Biochemist: This site poses a mixed chemical problem. The target, an OmpL47-type beta-barrel domain-containing protein from Actinomycetes, offers strands with nonpolar side chains such as Val103, Met115 and Val117, but also a polar loop at Asp83 and Gly84, a charged Arg107, and backbone groups that want hydrogen-bonding partners. A binder has to cover grease without stranding polar groups. Ours is a nanobody, numbered sequentially along the chain.

Target sequence: MSVTESGAHTFAYRATDRAGNTSPVATLRFTVVSPEDDTTLPQVAAALTGTQDWAWNYVGSATVTLTASDVGSGLDKVEYSLDGQPFAVYTKPLKVDQPGAHVLSYRATDKAGNMVVGTAPFMIVEPAAE

Starting nanobody: QVQLVESGGGVVQPGRSLRLSCAASGSISDLFEVGWYRQAPGKQRELVASIIVRYGIINYADSVKGRFTISRDNSKNTMYLQMNSLKPEDTAVYYCYALKAVLLGPGTYRGKEYWGQGTQVTVSS

A model of the two together, with the target as the first chain:
Amino acid sequence: MSVTESGAHTFAYRATDRAGNTSPVATLRFTVVSPEDDTTLPQVAAALTGTQDWAWNYVGSATVTLTASDVGSGLDKVEYSLDGQPFAVYTKPLKVDQPGAHVLSYRATDKAGNMVVGTAPFMIVEPAAE
Amino acid sequence: QVQLVESGGGVVQPGRSLRLSCAASGSISDLFEVGWYRQAPGKQRELVASIIVRYGIINYADSVKGRFTISRDNSKNTMYLQMNSLKPEDTAVYYCYALKAVLLGPGTYRGKEYWGQGTQVTVSS
Repeated sequence: MSVTESGAHTFAYRATDRAGNTSPVATLRFTVVSPEDDTTLPQVAAALTGTQDWAWNYVGSATVTLTASDVGSGLDKVEYSLDGQPFAVYTKPLKVDQPGAHVLSYRATDKAGNMVVGTAPFMIVEPAAE
Repeated sequence: QVQLVESGGGVVQPGRSLRLSCAASGSISDLFEVGWYRQAPGKQRELVASIIVRYGIINYADSVKGRFTISRDNSKNTMYLQMNSLKPEDTAVYYCYALKAVLLGPGTYRGKEYWGQGTQVTVSS
């Protein structure tokens, strides 16, 4: 027997021995969760790596790695936006090498539509000249 | 909840200007990003211009750079799109957009997207 509808379900059963005696009715309770019922937020984090100076600026470049998970309905997408650009789907680490101040925005959305957003400002400086 | 109402669309000749307005109401604290998207018939909705509110960072689609200007009047909770030197290719329904981000913990926010109903802009001779 399979149950695919979301929500709480009850299954009742009993046993009968050869003499015709029956056990009390027992119940099994269980819950099926669908994407529309999922209120658990996804998780997303950004890691920035690269050579840094004493002021925590990135020298030359920074690499952005996003990690995301969802224990509920599962991830739909992971996206990023650099410096206000339109959100794009994250598929692999990004290298950012333009000097100056940057703002990374990133987000994860699960299949139920729950969304988490994060931001990470960072600075890239040119390597020191001779 | 956030409500967004666009106005200012219309029919104009190529080379003319229009100014779109988007009035925001409801729970409008914690807006992370606001902007304008457009959708032409048979095409996907595309970004026109956006503001990351916290940092004041503005971005424009390449097709509108130098012609369109996004701005805000915080005292009126209104966002504007000034559209100069309009071309037939700018014909679309223009949507006001907001991303609300409510703090959950260090550097982490619950996000919710909000859209206006759209205003038609038609550029034709």

Structural biologist: One caution first: nothing here has been tested at the bench, and both the structures and the effects on binding are a model's predictions. The starting nanobody is our first template. It pairs backbone to backbone with the target's Met115 and Val117 through CDR3, while CDR2 covers Gly84 and Val103.

Biochemist: Start in CDR2 with Ile52Leu. Ile52 packs against the target's Gly84. Is the Ile52Leu variant predicted to be the better binder here?

Structural biologist: Yes, predicted better, so Leu52 joins the template. Its own contacts, with Gly84, Val103 and Ser105, are only light. Elsewhere, the binder's Tyr55 gains a hydrogen bond to Thr119 and Asn59 gains one to Gln85. Both side chains are nonpolar and equal in size, so the contacts don't settle why leucine is favored.

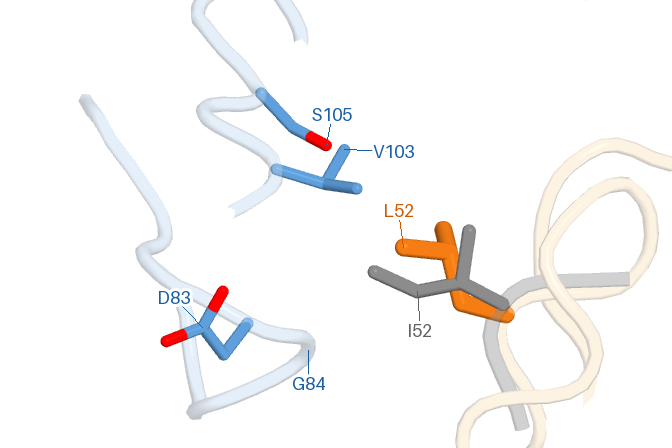
Ile52Leu in close-up, with the old side chain gray, the new one orange, and target residues Asp83, Gly84, Val103 and Ser105 blue. Here and below, any dashes link polar atoms that lie close in one sampled model; the text follows the consensus of the predictions, so the two can differ.

Biochemist: Next, CDR1. Phe32 lies against the target's Ser105, Val117 and Thr119. What is the predicted verdict on Phe32Ala?

Structural biologist: Detrimental, by prediction, so Phe32 stays. Ala32 makes no lasting contact with the target, the modelled pose shifts, and Ile57 and Asn59 lose contacts with Asp83 and Gln85. The likely reason is lost bulk: a methyl group cannot cover what the aromatic ring did.

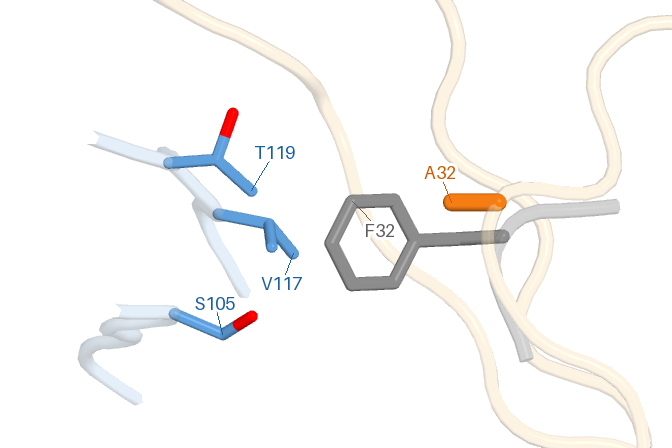
Phe32Ala in close-up, with target residues Ser105, Val117 and Thr119.

Biochemist: Back in CDR2, Ile57 packs on the target's Asp83 and Val103. Is binding expected to be impaired by Ile57Glu?

Structural biologist: Yes, badly impaired in the prediction, and the template keeps Ile57. The model can't place this variant reliably, so there are no new contacts to interpret. A plausible cause is charge: glutamate would bring a negative group towards Asp83, also negative, and Val103, which is nonpolar.

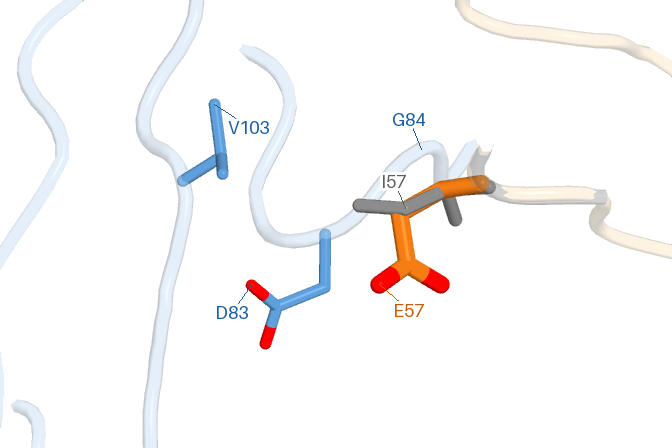
Ile57Glu in close-up, with target residues Asp83, Gly84 and Val103.

Biochemist: Now CDR3. Tyr109 pairs with Val117 through its backbone and also packs its side chain there. In which direction is Tyr109Ala predicted to push binding?

Structural biologist: Nowhere; it stays put, and the template is unchanged. Ala109 keeps the backbone pairing but loses the side-chain packing, and Asn59 drops its hydrogen bond to Gln85. Since any residue's backbone can pair this way, that surviving contact may be what matters most here.

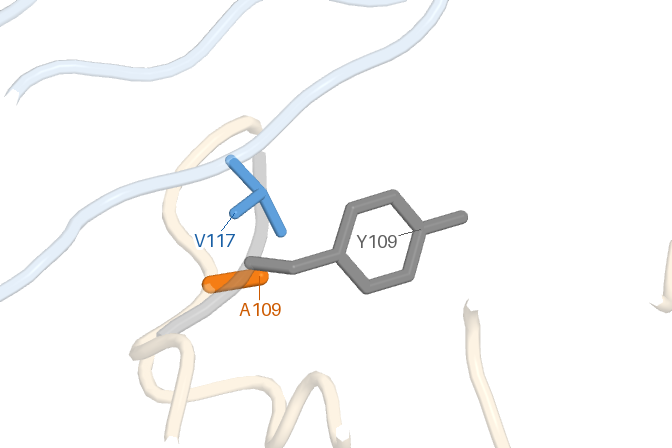
Tyr109Ala in close-up, with target residue Val117.

Biochemist: In CDR1, Glu33 only grazes the target's Phe87. When compared with the running best, is the Glu33Gln version predicted to have improved binding?

Structural biologist: Yes, predicted binding improves, and Gln33 enters the template. Its side chain now hydrogen-bonds to the backbone of Gly84, and Leu99 in CDR3 packs on Phe87, though Asn59 loses its bond to Gln85. Swapping a charged group for a neutral amide probably suits this loop, where Asp83 already carries a negative charge.

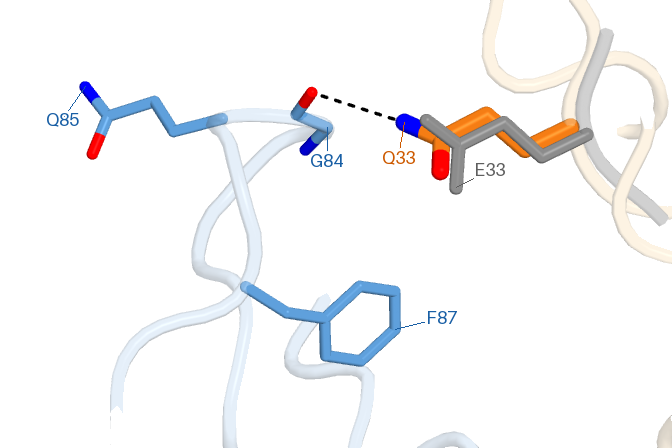
Glu33Gln in close-up, with target residues Gly84, Gln85 and Phe87.

Biochemist: A double change in CDR3: Thr108Leu/Glu113Gln. Thr108 skims Val116 and Val117, while Glu113 forms a salt bridge with the target's Arg107 and packs on Met115. Does the pair sacrifice predicted binding strength?

Structural biologist: Yes, strength is sacrificed in the model, and neither mutation is kept. Leu108 packs on Tyr106 and Gln113 still covers Met115, but the salt bridge is gone, because glutamine has no charge to offer Arg107. That loss is the likelier culprit, though the two mutations were not separated.

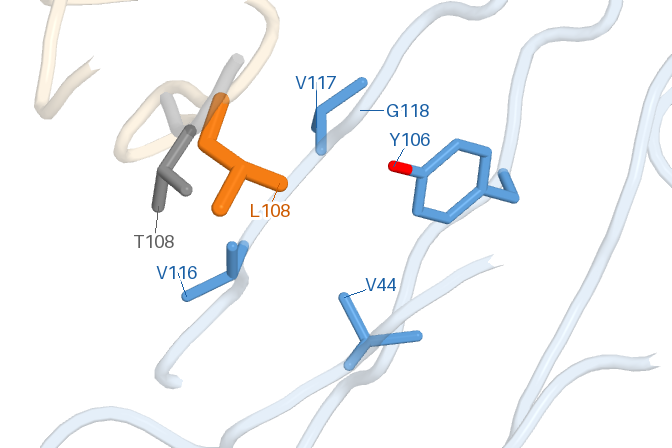
Thr108Leu in close-up, with target residues Val44, Tyr106, Val116, Val117 and Gly118.

Biochemist: Also in CDR3, Gly107 has no side chain and brushes past Tyr106, Val117, Gly118 and Thr119. Is the Gly107Asn variant predicted to be the better binder?

Structural biologist: Yes, predicted better, and Asn107 is carried forward. It hydrogen-bonds to the side chains of Tyr106 and Thr119 and to the backbone of Thr119. The probable gain is a polar amide where glycine could offer none.

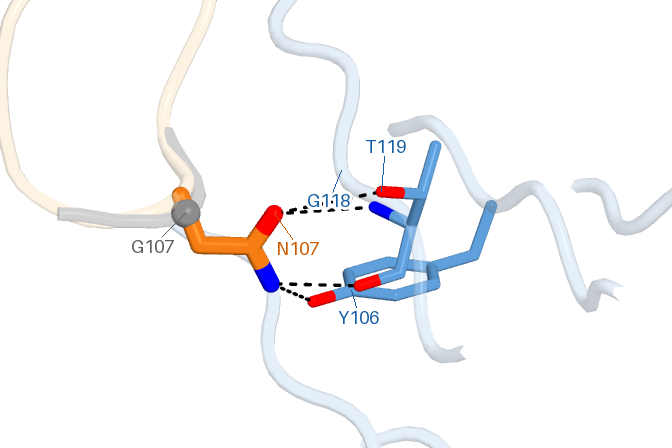
Gly107Asn in close-up, with target residues Tyr106, Gly118 and Thr119.

Biochemist: Then Gln33Ser/Glu113Asp, shortening two side chains at once. Gln33 holds the backbone of Gly84; Glu113 holds Arg107 and packs on Met115. What is the computed verdict?

Structural biologist: Detrimental, so both old residues stay. Ser33 has no steady contact with the target, and Asp113 keeps only a loose touch on Arg107 and Met115. Reach is the likely issue, since each new side chain is shorter, but the prediction can't divide the blame.

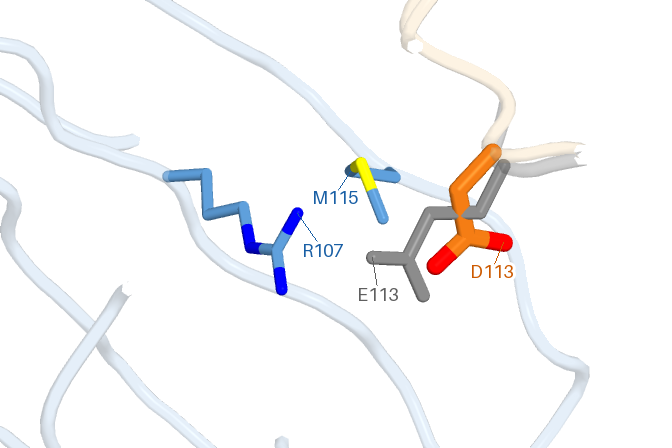
Glu113Asp in close-up, with target residues Arg107 and Met115.

Biochemist: Arg110, in CDR3, packs on the target's Leu41 and hydrogen-bonds to Asn114. Is predicted binding impaired by Arg110Phe?

Structural biologist: Yes, impaired, and Arg110 remains. Phe110 still packs on Leu41 but has lost the bond to Asn114. Its side chain is purely hydrocarbon, so it probably leaves that polar partner unsatisfied.

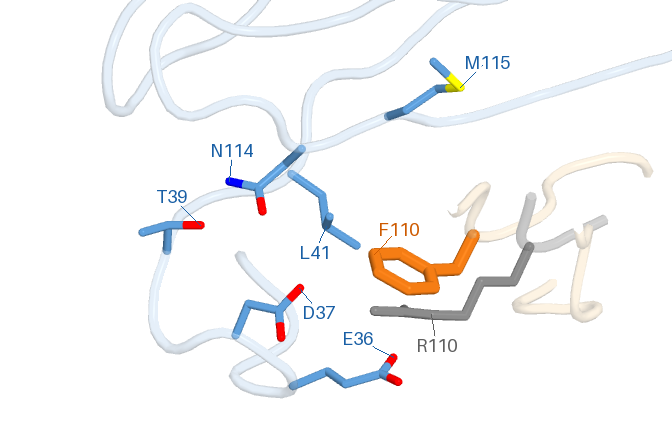
Arg110Phe in close-up, with target residues Glu36, Asp37, Thr39, Leu41, Asn114 and Met115.

Biochemist: Return to position 52, where Leu52 now packs on Val103. In which direction should Leu52His push binding?

Structural biologist: Downward, according to the model, so Leu52 stays. His52 gains a hydrogen bond to Ser105 but gives up the packing on Val103, and Tyr55 loses its bond to Thr119. A polar ring is probably a poor trade for a nonpolar side chain beside valine.

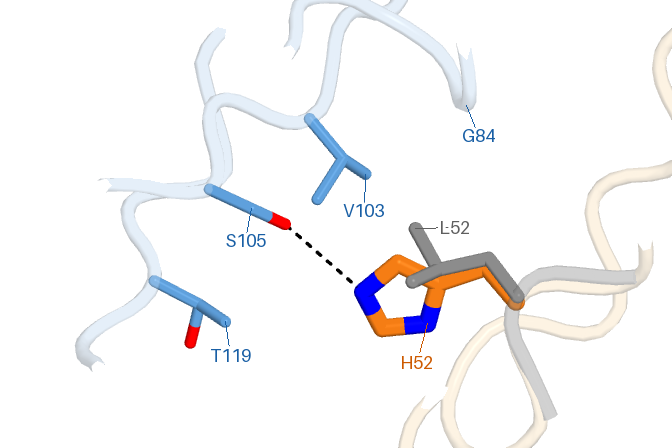
Leu52His in close-up, with target residues Gly84, Val103, Ser105 and Thr119.

Biochemist: Next, two amides become acids: Gln33Glu/Asn107Asp. Gln33 bonds to the Gly84 backbone, and Asn107 to Tyr106 and Thr119. When compared with the running best, is this version predicted to have improved binding?

Structural biologist: No, predicted binding declines sharply, and the template keeps both amides. Glu33 and Asp107 are left with only slight contacts, and none of those hydrogen bonds survives. Acids are close to amides in size, so the added negative charge is the likely problem, with the share of each mutation unknown.

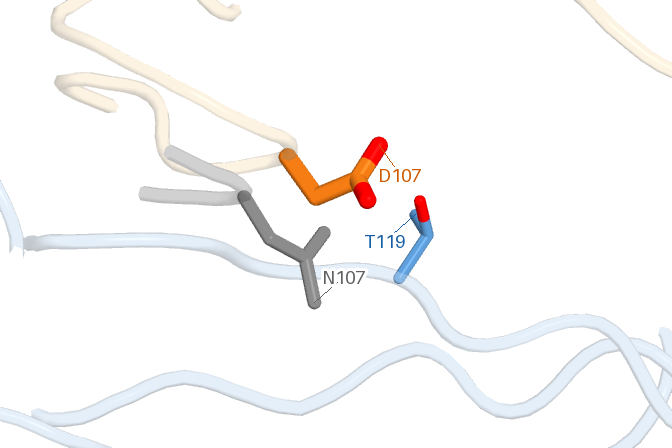
Asn107Asp in close-up, the old binder laid onto the new pose, with target residue Thr119.

Biochemist: Another CDR3 pair: Ala101Leu/Lys112Gly. Ala101 has no steady contact, and Lys112 only skims Met115. Does it sacrifice predicted strength?

Structural biologist: No, strength improves in the prediction, and both mutations enter the template. Leu101 packs on Val117, while Gly112 touches nothing steadily. Phe32, Tyr55 and Arg110 each lose a contact, so the gain isn't free. Added nonpolar cover from Leu101 may explain it, but Lys112Gly was never tried alone.

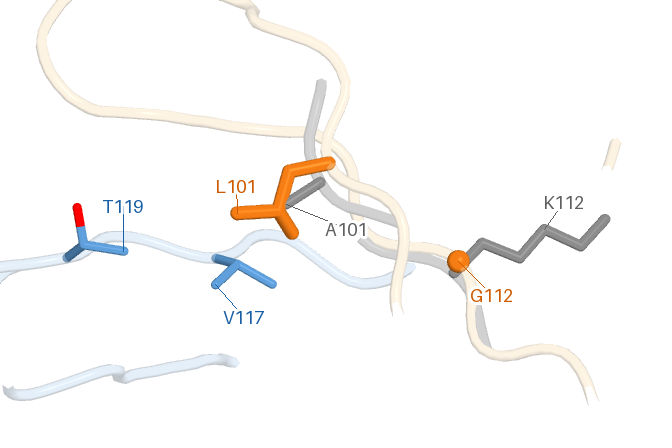
Ala101Leu/Lys112Gly in close-up, the old binder laid onto the new pose, with target residues Val117 and Thr119.

Biochemist: Position 109 again, this time Tyr109Glu. Tyr109 still pairs with and packs on Val117. Is this variant predicted to be the better binder?

Structural biologist: No, predicted worse, and Tyr109 stays. Glu109 keeps the backbone pairing but not the packing, and Asn107 loses its hydrogen bonds to Tyr106 and Thr119, even as Tyr55 and Arg110 regain contacts. Alanine lost the same packing without a predicted penalty, so the charge beside nonpolar Val117 is the better suspect.

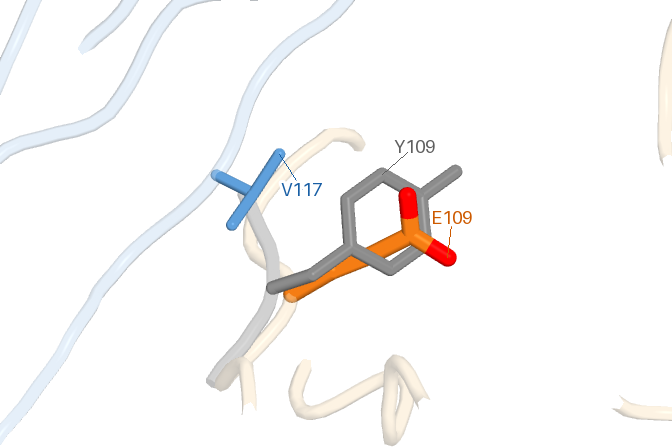
Tyr109Glu in close-up, the old binder laid onto the new pose, with target residue Val117.

Biochemist: Pro106Val/Asn107Leu, then. Pro106 packs on the target's Leu28, and Asn107 has its bonds to Tyr106 and Thr119. What is the predicted verdict?

Structural biologist: Detrimental, and neither mutation is kept. Val106 loses Leu28, Leu107 makes only faint contacts, and Tyr109 no longer packs on Val117. Leucine cannot hydrogen-bond through its side chain, which probably contributes, but the pair can't be split.

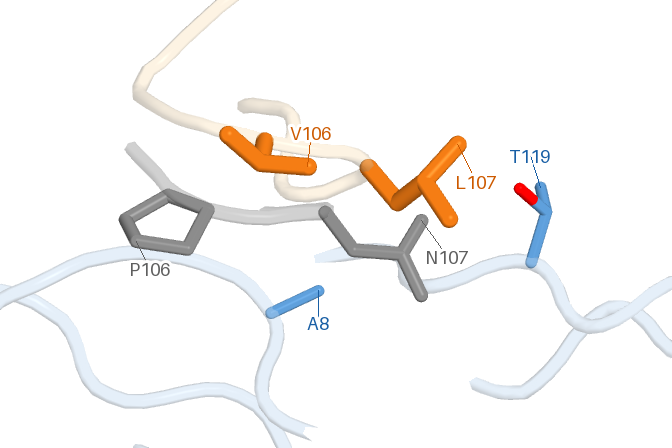
Asn107Leu/Pro106Val in close-up, the old binder laid onto the new pose, with target residues Ala8 and Thr119.

Biochemist: What about a larger aromatic at 109, Tyr109Trp, given Tyr109's hold on Val117? Is binding expected to be impaired?

Structural biologist: No, it's preserved in the prediction, though without a gain, so Tyr109 stays. Trp109 keeps the backbone pairing and packs on Gly118 and Thr119 instead of Val117. One aromatic surface seems able to stand in for another.

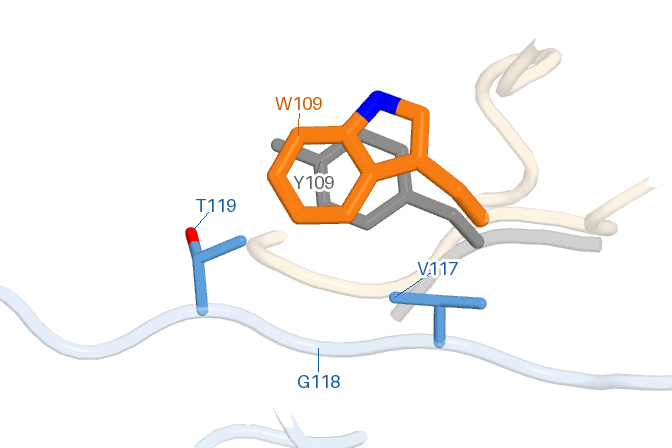
Tyr109Trp in close-up, with target residues Val117, Gly118 and Thr119.

Biochemist: And Gly111Gln? Gly111, in CDR3, pairs through its backbone with Met115. In which direction is binding predicted to go?

Structural biologist: Nowhere; it holds level, and Gly111 stays. Gln111 hydrogen-bonds to Arg107 and packs on Met115 and Val117, but the backbone pairing is no longer seen, Leu99 leaves Phe87, and Arg110 loses Asn114. Gains and losses may simply cancel.

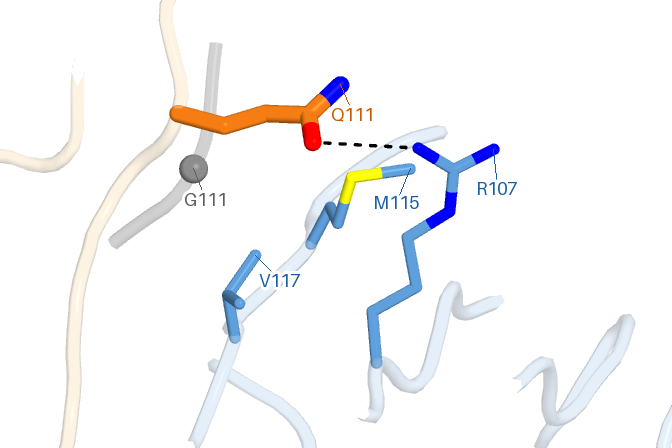
Gly111Gln in close-up, with target residues Arg107, Met115 and Val117.

Biochemist: So which design stands as the overall best?

Structural biologist: The template carrying Glu33Gln, Ile52Leu, Ala101Leu, Gly107Asn and Lys112Gly. It is predicted to bind far better than the starting nanobody, and its modelled interface is confident.

Final nanobody: QVQLVESGGGVVQPGRSLRLSCAASGSISDLFQVGWYRQAPGKQRELVASILVRYGIINYADSVKGRFTISRDNSKNTMYLQMNSLKPEDTAVYYCYALKLVLLGPNTYRGGEYWGQGTQVTVSS

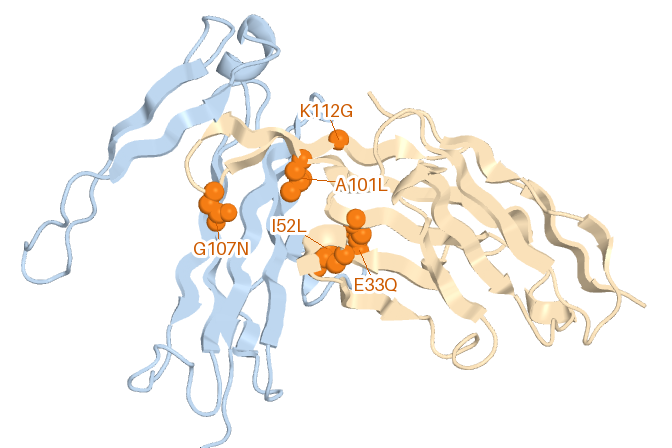
The whole final complex, with the target pale blue, the binder pale orange, and the side chains that differ from the start as orange spheres.

Biochemist: What, then, does this target want from a binder?

Structural biologist: The predictions favor nonpolar side chains facing Val103 and its neighbors: Phe32, Leu52 and Ile57, with alanine too small at 32, histidine poor at 52 and glutamate very poor at 57. They favor neutral amides at 33, for the Gly84 backbone, and at 107, for Tyr106 and Thr119. Acids at those two positions look harmful, though they were only tried together. Arg110 is worth keeping for Asn114. Glu113 probably is too, for Arg107, although both of its replacements came with a second mutation. Position 109 tolerates alanine or tryptophan but not glutamate, and 111 accepts glutamine without benefit. Leu101 with Gly112 helps as a pair. Above all, avoid placing negative charge near Asp83 or Val117, and avoid giving up a polar contact for grease alone.